Biochemist: The target is a CoA-binding domain protein from Synergistota.

Target sequence: MNMEEIIESYVCRPCKVAVIGASQKQDRPVFGVMEYLKGQNFDLYPVNPSIAGEEVLGFLCYSSLSEVPENVDVVCLFVSPRHQEPILEEIRKLPYKPVVWMQPGAENDEAERKLTEEGYTVVKGACIMMTHQVYCAGD

Starting binder sequence: QKITKKEFKEIFPLAKKAQATIDELRRIKREGKATPATEKEFKETLAAFVEMMNLLIPYEAEHLN

Predicted starting complex, target first:
Amino acid sequence: MNMEEIIESYVCRPCKVAVIGASQKQDRPVFGVMEYLKGQNFDLYPVNPSIAGEEVLGFLCYSSLSEVPENVDVVCLFVSPRHQEPILEEIRKLPYKPVVWMQPGAENDEAERKLTEEGYTVVKGACIMMTHQVYCAGD
Amino acid sequence: QKITKKEFKEIFPLAKKAQATIDELRRIKREGKATPATEKEFKETLAAFVEMMNLLIPYEAEHLN
Repeated sequence: MNMEEIIESYVCRPCKVAVIGASQKQDRPVFGVMEYLKGQNFDLYPVNPSIAGEEVLGFLCYSSLSEVPENVDVVCLFVSPRHQEPILEEIRKLPYKPVVWMQPGAENDEAERKLTEEGYTVVKGACIMMTHQVYCAGD
Repeated sequence: QKITKKEFKEIFPLAKKAQATIDELRRIKREGKATPATEKEFKETLAAFVEMMNLLIPYEAEHLN
């Protein structure tokens, strides 16, 4: 799947997004991204063990991706590569293959290479919110 | 390009302000009230916002998550 197809299917069309490294703090960039996507009618599934059971922008936060009770279309990584090993293993254990979206600062070239060989669609080097604002916002 | 903690604290409020401006200019356009001046402001503000977020998000990933 090329980037144009990814944008049309998963960014310009609201979908289900797991947010890995979600935060309740309004002074965190991830909060602003979640707030934007909520305003664009995305269904968000925040994942952060530190705040599991609490809400972020009205969405229940889960302790892990495996506890999310629905299939998600996109797993969006806000955590740096050095913290990604557990989430990458969870992704591989899912009975389906979501898009793996590595936000700026979360790019992991080794993981991208391996996941691509395993049949995953991987995005790196782009912010999902900025991608929506540039390509999808009707401007 | 990497930024310092001081730069993060300086840039973040500017990015929030830029997003609020973008949201307002989109509302103006949806209401049919856009002018050449508001469209120019939108394009410039969006470009600045993208630049700022490309600095802020990596800082968060490295230092705050």

Structural biologist: The structures and binding effects, however plausible, are all computed rather than measured.

Biochemist: How would I22L change the binder's engagement with the target?

Structural biologist: It is predicted to strengthen engagement, so this mutant becomes the incumbent, the design we build on. Both isoleucine and leucine, in the binder's first helix, only graze target Q133, so the contacts don't explain the gain.

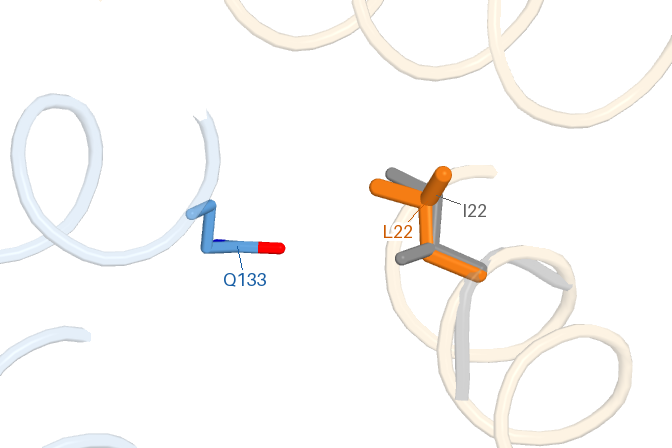
I22L beside target Q133, with the old side chain gray, the new one orange and the target blue. Throughout, dashed lines are the polar contacts of just the one model drawn; the text counts only contacts that most of the models share.

Biochemist: Is the binder worse than the incumbent after A61D?

Structural biologist: Yes, it is predicted to bind far worse. The alanine, in the second helix, rests against target G105, whereas the mutant has no reliable placement. Burying a carboxylate against that loop probably costs too much lost hydration.

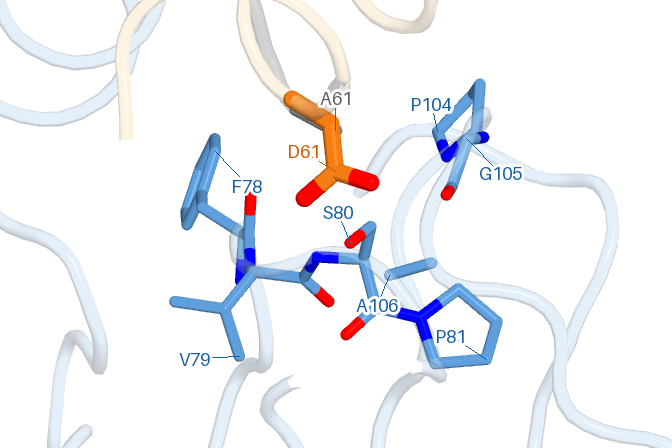
A61D laid onto the earlier design's pose, with target F78 to P81 and P104 to A106.

Biochemist: Tell me if F12A compromises binding.

Structural biologist: No, predicted binding is about the same, and the incumbent stays. The first-helix phenylalanine lies across target D27, R28 and P29, while alanine just brushes D27. Binder Q19 and R26 trade contacts with target Q133 for G32 and Y36 respectively, which may compensate.

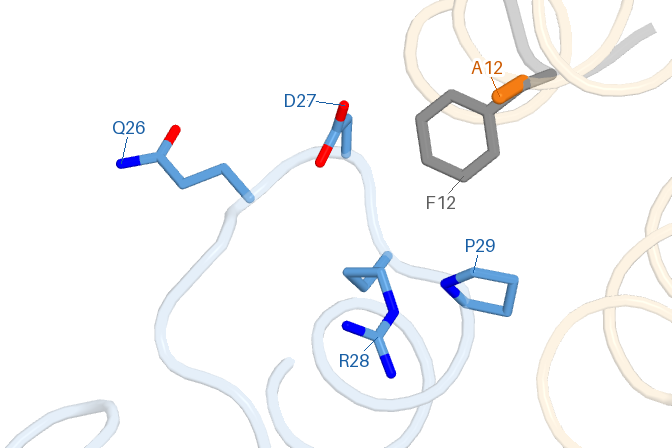
F12A with target Q26, D27, R28 and P29.

Biochemist: What does F8T do to engagement?

Structural biologist: It greatly weakens predicted engagement. Binder F8, in the first helix, leans on target P29, and with threonine no dependable complex emerges. Aromatic rings stack well against proline, which a small polar side chain presumably cannot imitate.

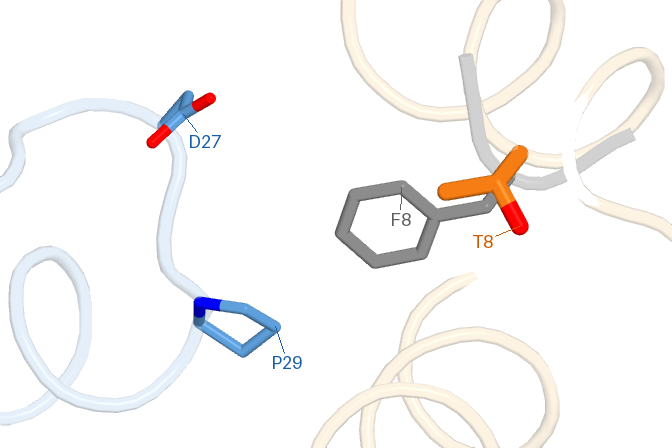
F8T with target D27 and P29.

Biochemist: Does T4N make a worse binder than the incumbent?

Structural biologist: No, it is expected to bind about the same, and it isn't kept. Neither threonine nor asparagine at this binder loop position makes a lasting contact with the target.

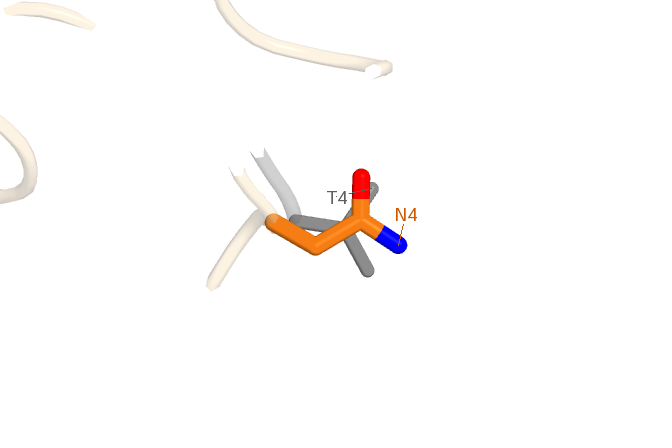
T4N, with no target residue near enough to draw.

Biochemist: Is binding compromised by I57K?

Structural biologist: Yes, severely, in the prediction. The second-helix isoleucine sits against target P104 and C127, and the lysine mutant cannot be placed with confidence. That largely nonpolar patch likely offers a charge little in return for shedding its water.

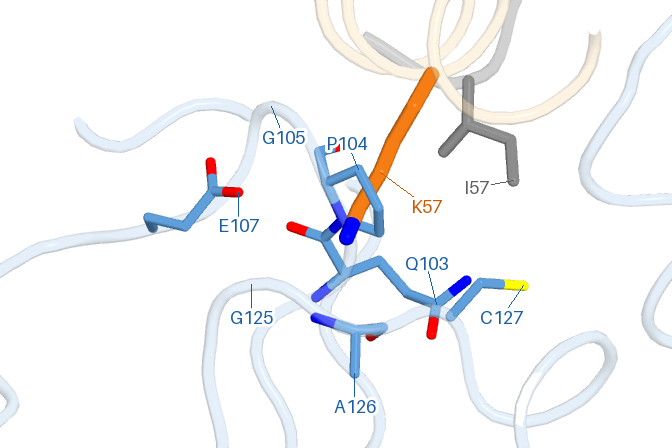
I57K laid onto the earlier design's pose, with target residues including P104, G105 and C127.

Biochemist: How would F12R affect engagement?

Structural biologist: Modelled engagement becomes much weaker. Arginine gives up the ring's contact with target D27, R28 and P29 and merely skims Q26 and D27. The binder shifts, gaining contacts such as its F42 with target A137, but its F8, R26 and L46 no longer nestle against target P29, Q133 and V134 respectively. Since alanine is tolerated here, I suspect the arginine itself, perhaps repelled by target R28.

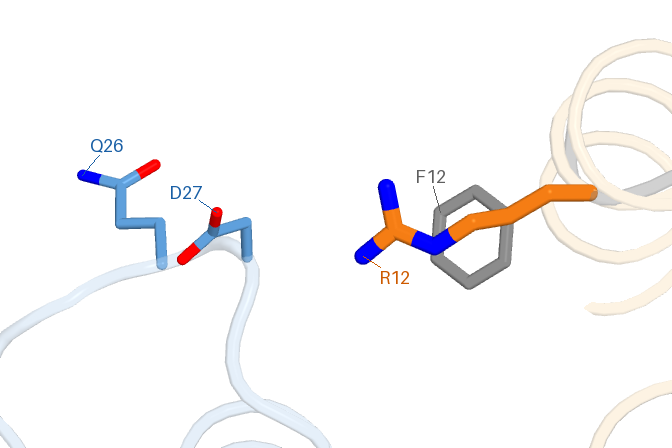
F12R, with the old binder laid onto the new pose, beside target Q26 and D27.

Biochemist: Is the V50Y mutant a worse binder than the incumbent?

Structural biologist: No, it is predicted to bind better, and V50Y joins I22L in the incumbent. Both residues meet target M130 from the second helix, while binder L46 loosens against target V134. The broader ring may cover the methionine better, as aromatics pair well with its sulfur-bearing side chain.

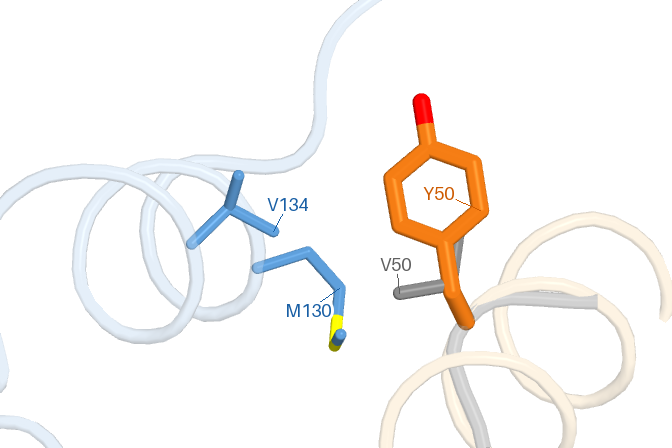
V50Y with target M130 and V134.

Biochemist: Tell me whether L64E hurts binding.

Structural biologist: Yes, predicted binding suffers badly. At the end of the second helix, L64 lies along target R28 and hydrogen-bonds to it through the binder's backbone. Glutamate might seem a natural partner for arginine, but the mutant finds no trustworthy pose, suggesting that the nonpolar contact matters more.

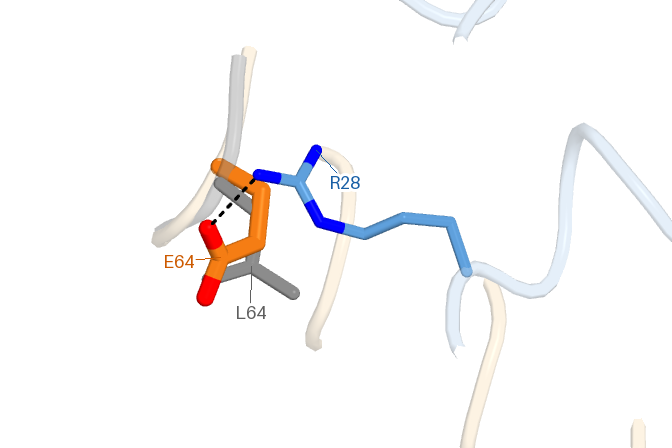
L64E with target R28.

Biochemist: How does engagement respond to A47K?

Structural biologist: It weakens in the model. Neither residue at this second-helix position holds a steady target contact. Binder Y50 gains a hydrogen bond to the backbone of target M130, but binder R26 loses one to target Q133, and binder F49 eases off M130. The effect appears indirect.

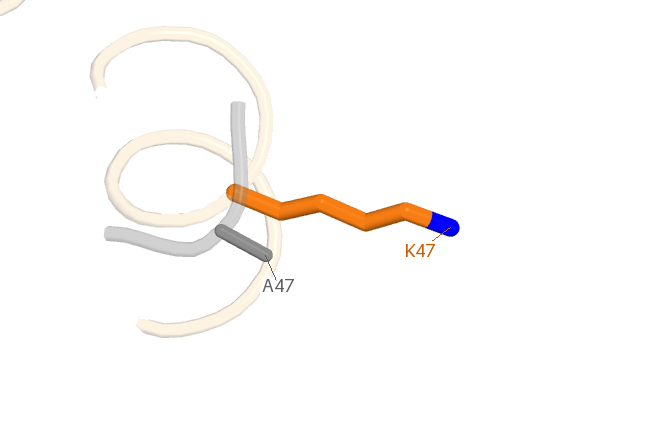
A47K, with no target residue within drawing range.

Biochemist: Does L46M leave the binder worse than the incumbent?

Structural biologist: Yes, far worse, by prediction. This second-helix leucine lightly touches target M130, Q133 and V134, while methionine settles more firmly on Q133 alone. Those contacts don't account for so large a loss.

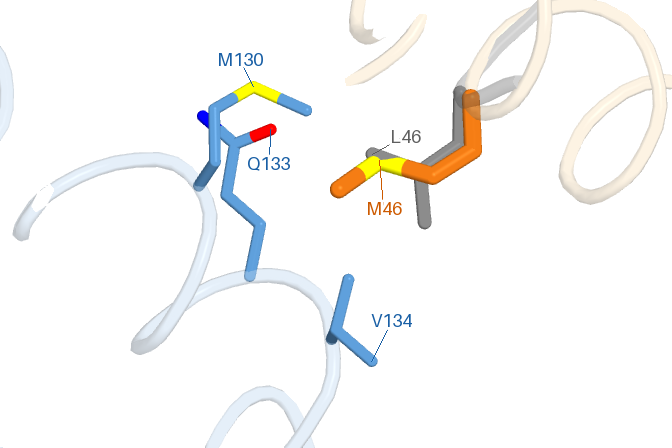
L46M with target M130, Q133 and V134.

Biochemist: Does L46F compromise binding?

Structural biologist: Yes, computed binding drops sharply. Phenylalanine presses on target Q133 and V134, which leucine only grazes, and binder Q19 loses its hydrogen bond to Q133. Both methionine and phenylalanine reach farther than leucine, so they may crowd this target helix.

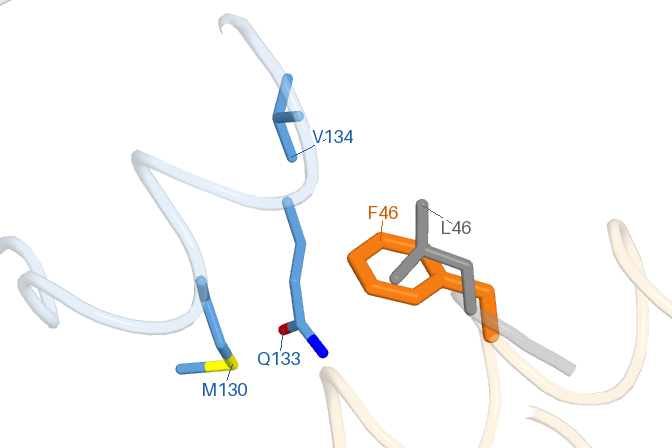
L46F with target M130, Q133 and V134.

Biochemist: How would F8M alter engagement?

Structural biologist: It is predicted to weaken it greatly. Without the ring against target P29, the binder again has no convincing placement. Since methionine fares poorly, as threonine does, hydrophobicity alone seems insufficient, and the flat aromatic face probably matters.

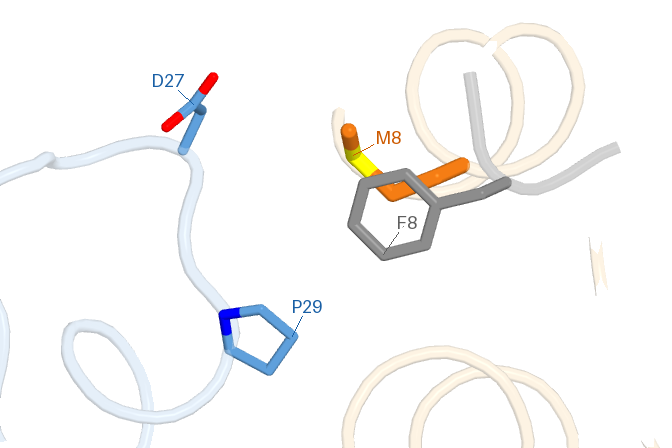
F8M with target D27 and P29.

Biochemist: Is the binder worse than the incumbent with Y50T?

Structural biologist: Yes, it is expected to bind worse. Threonine hardly reaches target M130, where tyrosine makes solid contact. Binder L46 and I57 move onto target V134 and F78 respectively, apparently without making up the difference. That fits a preference for a large side chain over M130.

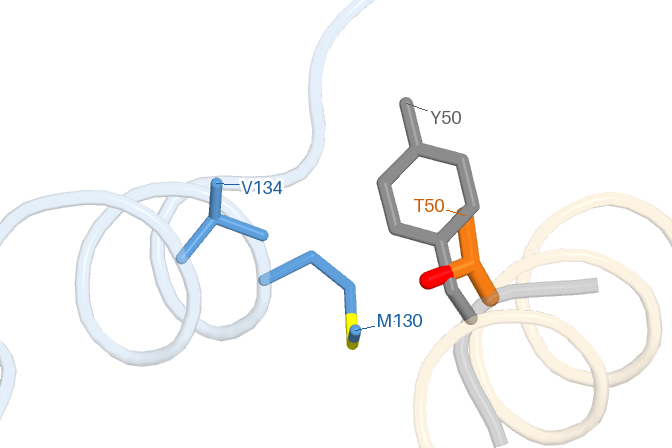
Y50T with target M130 and V134.

Biochemist: Tell me if K29Y impairs binding.

Structural biologist: Yes, predicted binding is impaired. The first-helix lysine brushes G138 and D139 at the target's C-terminus, whereas tyrosine keeps no consistent contact. A loose attraction to that acidic end may be lost.

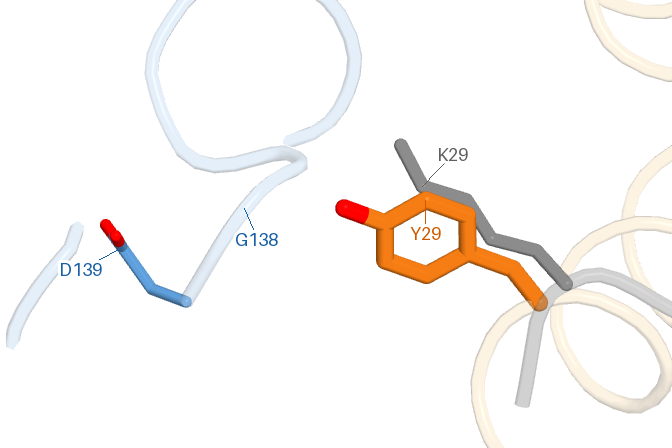
K29Y with target G138 and D139.

Biochemist: What happens to engagement with E60Y?

Structural biologist: It falls steeply in the prediction. From the second helix, E60 fits against target R28, P29 and V30, forming a salt bridge with R28 and a hydrogen bond to the V30 backbone. The mutant has no credible pose, probably because a bulky neutral ring cannot reproduce the carboxylate's interactions.

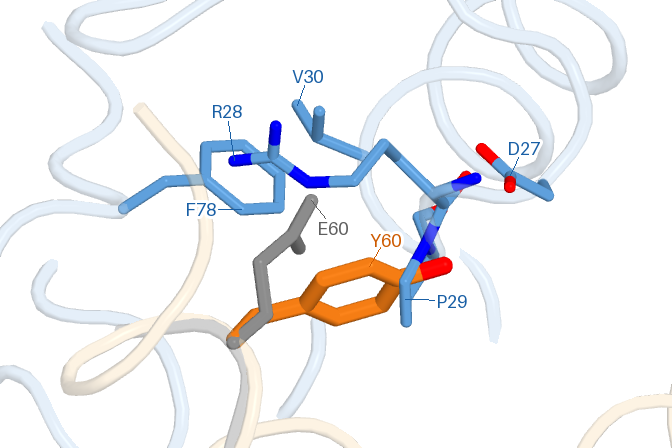
E60Y laid onto the earlier design's pose, with target D27 to V30 and F78.

Biochemist: Is A61V worse for binding than the incumbent's alanine?

Structural biologist: No, the mutant is predicted to bind better and becomes the incumbent. Alanine rests on target G105, while valine also reaches F78, V79, S80 and A106, and binder I57 gains contact with target F78. Given the aspartate result, the space between these loops seems to accept extra bulk if it is nonpolar.

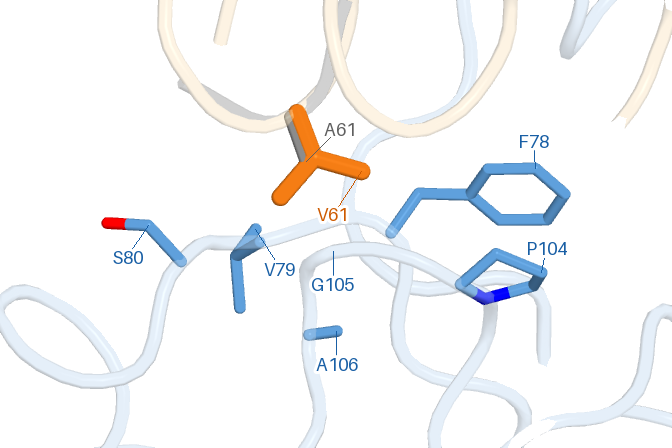
A61V with target F78 to S80 and P104 to A106.

Biochemist: Would F49L compromise binding?

Structural biologist: It wouldn't; it strengthens predicted binding, and the replacement is kept. The second-helix phenylalanine contacts target M129 and M130. Leucine retains only M130, but binder L56 now meets target P29. The smaller side chain may let the helix seat better.

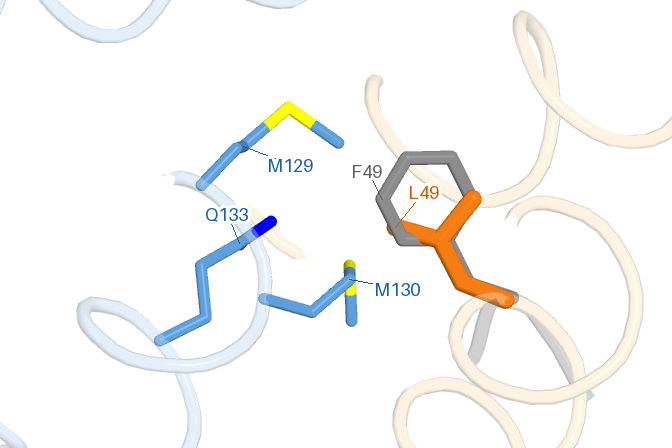
F49L with target M129, M130 and Q133.

Biochemist: How would R26Q change engagement?

Structural biologist: It leaves modelled engagement about the same, so the incumbent stands. The first-helix arginine lies against target Q133 and hydrogen-bonds to it. Glutamine bonds to the backbone of target A137 instead, and binder L56 slips off target P29. The new bond may offset the losses.

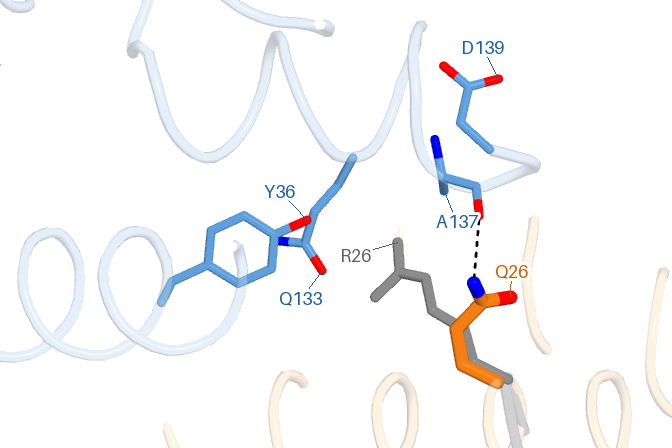
R26Q with target Y36, Q133, A137 and D139.

Biochemist: Which design comes out best overall?

Structural biologist: The one carrying I22L/F49L/V50Y/A61V, which is predicted to bind far better than the start and has a confidently modelled interface.

Its sequence: QKITKKEFKEIFPLAKKAQATLDELRRIKREGKATPATEKEFKETLAALYEMMNLLIPYEVEHLN

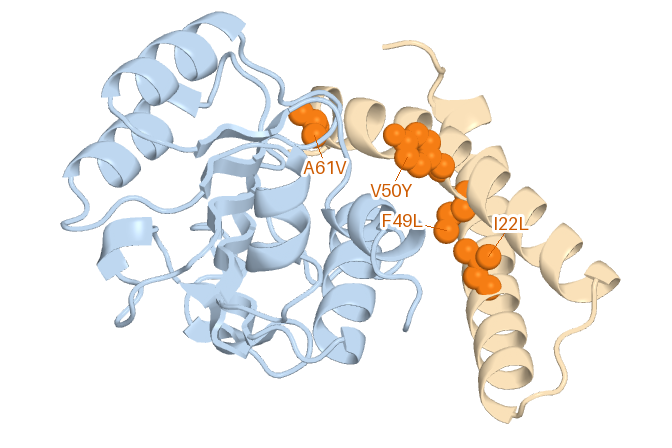
The whole final complex, with the target pale blue, the binder pale orange and the side chains of I22L/F49L/V50Y/A61V as orange spheres.

Biochemist: So what does this target want from a binder?

Structural biologist: The predictions favor a well-fitted nonpolar face, mostly on the second helix, with a few polar anchors. Around target R28 and P29, they favor the binder's aromatic F8, the carboxylate of E60 and the nonpolar L64. Against the target loops bearing F78 and P104, they favor branched hydrophobic residues, binder I57 and V61. Over target M130, they prefer tyrosine at binder position 50 and leucine at 49. Leucine is also preferred at 22, for unclear reasons. Binder Q19, M53, P58, E62 and N65 contact the target too, though no replacement tests them.

The predictions argue against lysine at binder position 57, acids at 61 or 64, arginine at 12 and longer side chains at 46. Less strongly, they disfavor lysine at 47, threonine at 50 and tyrosine at 29. T4N, F12A and R26Q are tolerated without predicted gain, so even a well-connected side chain like binder F12 can be dispensable.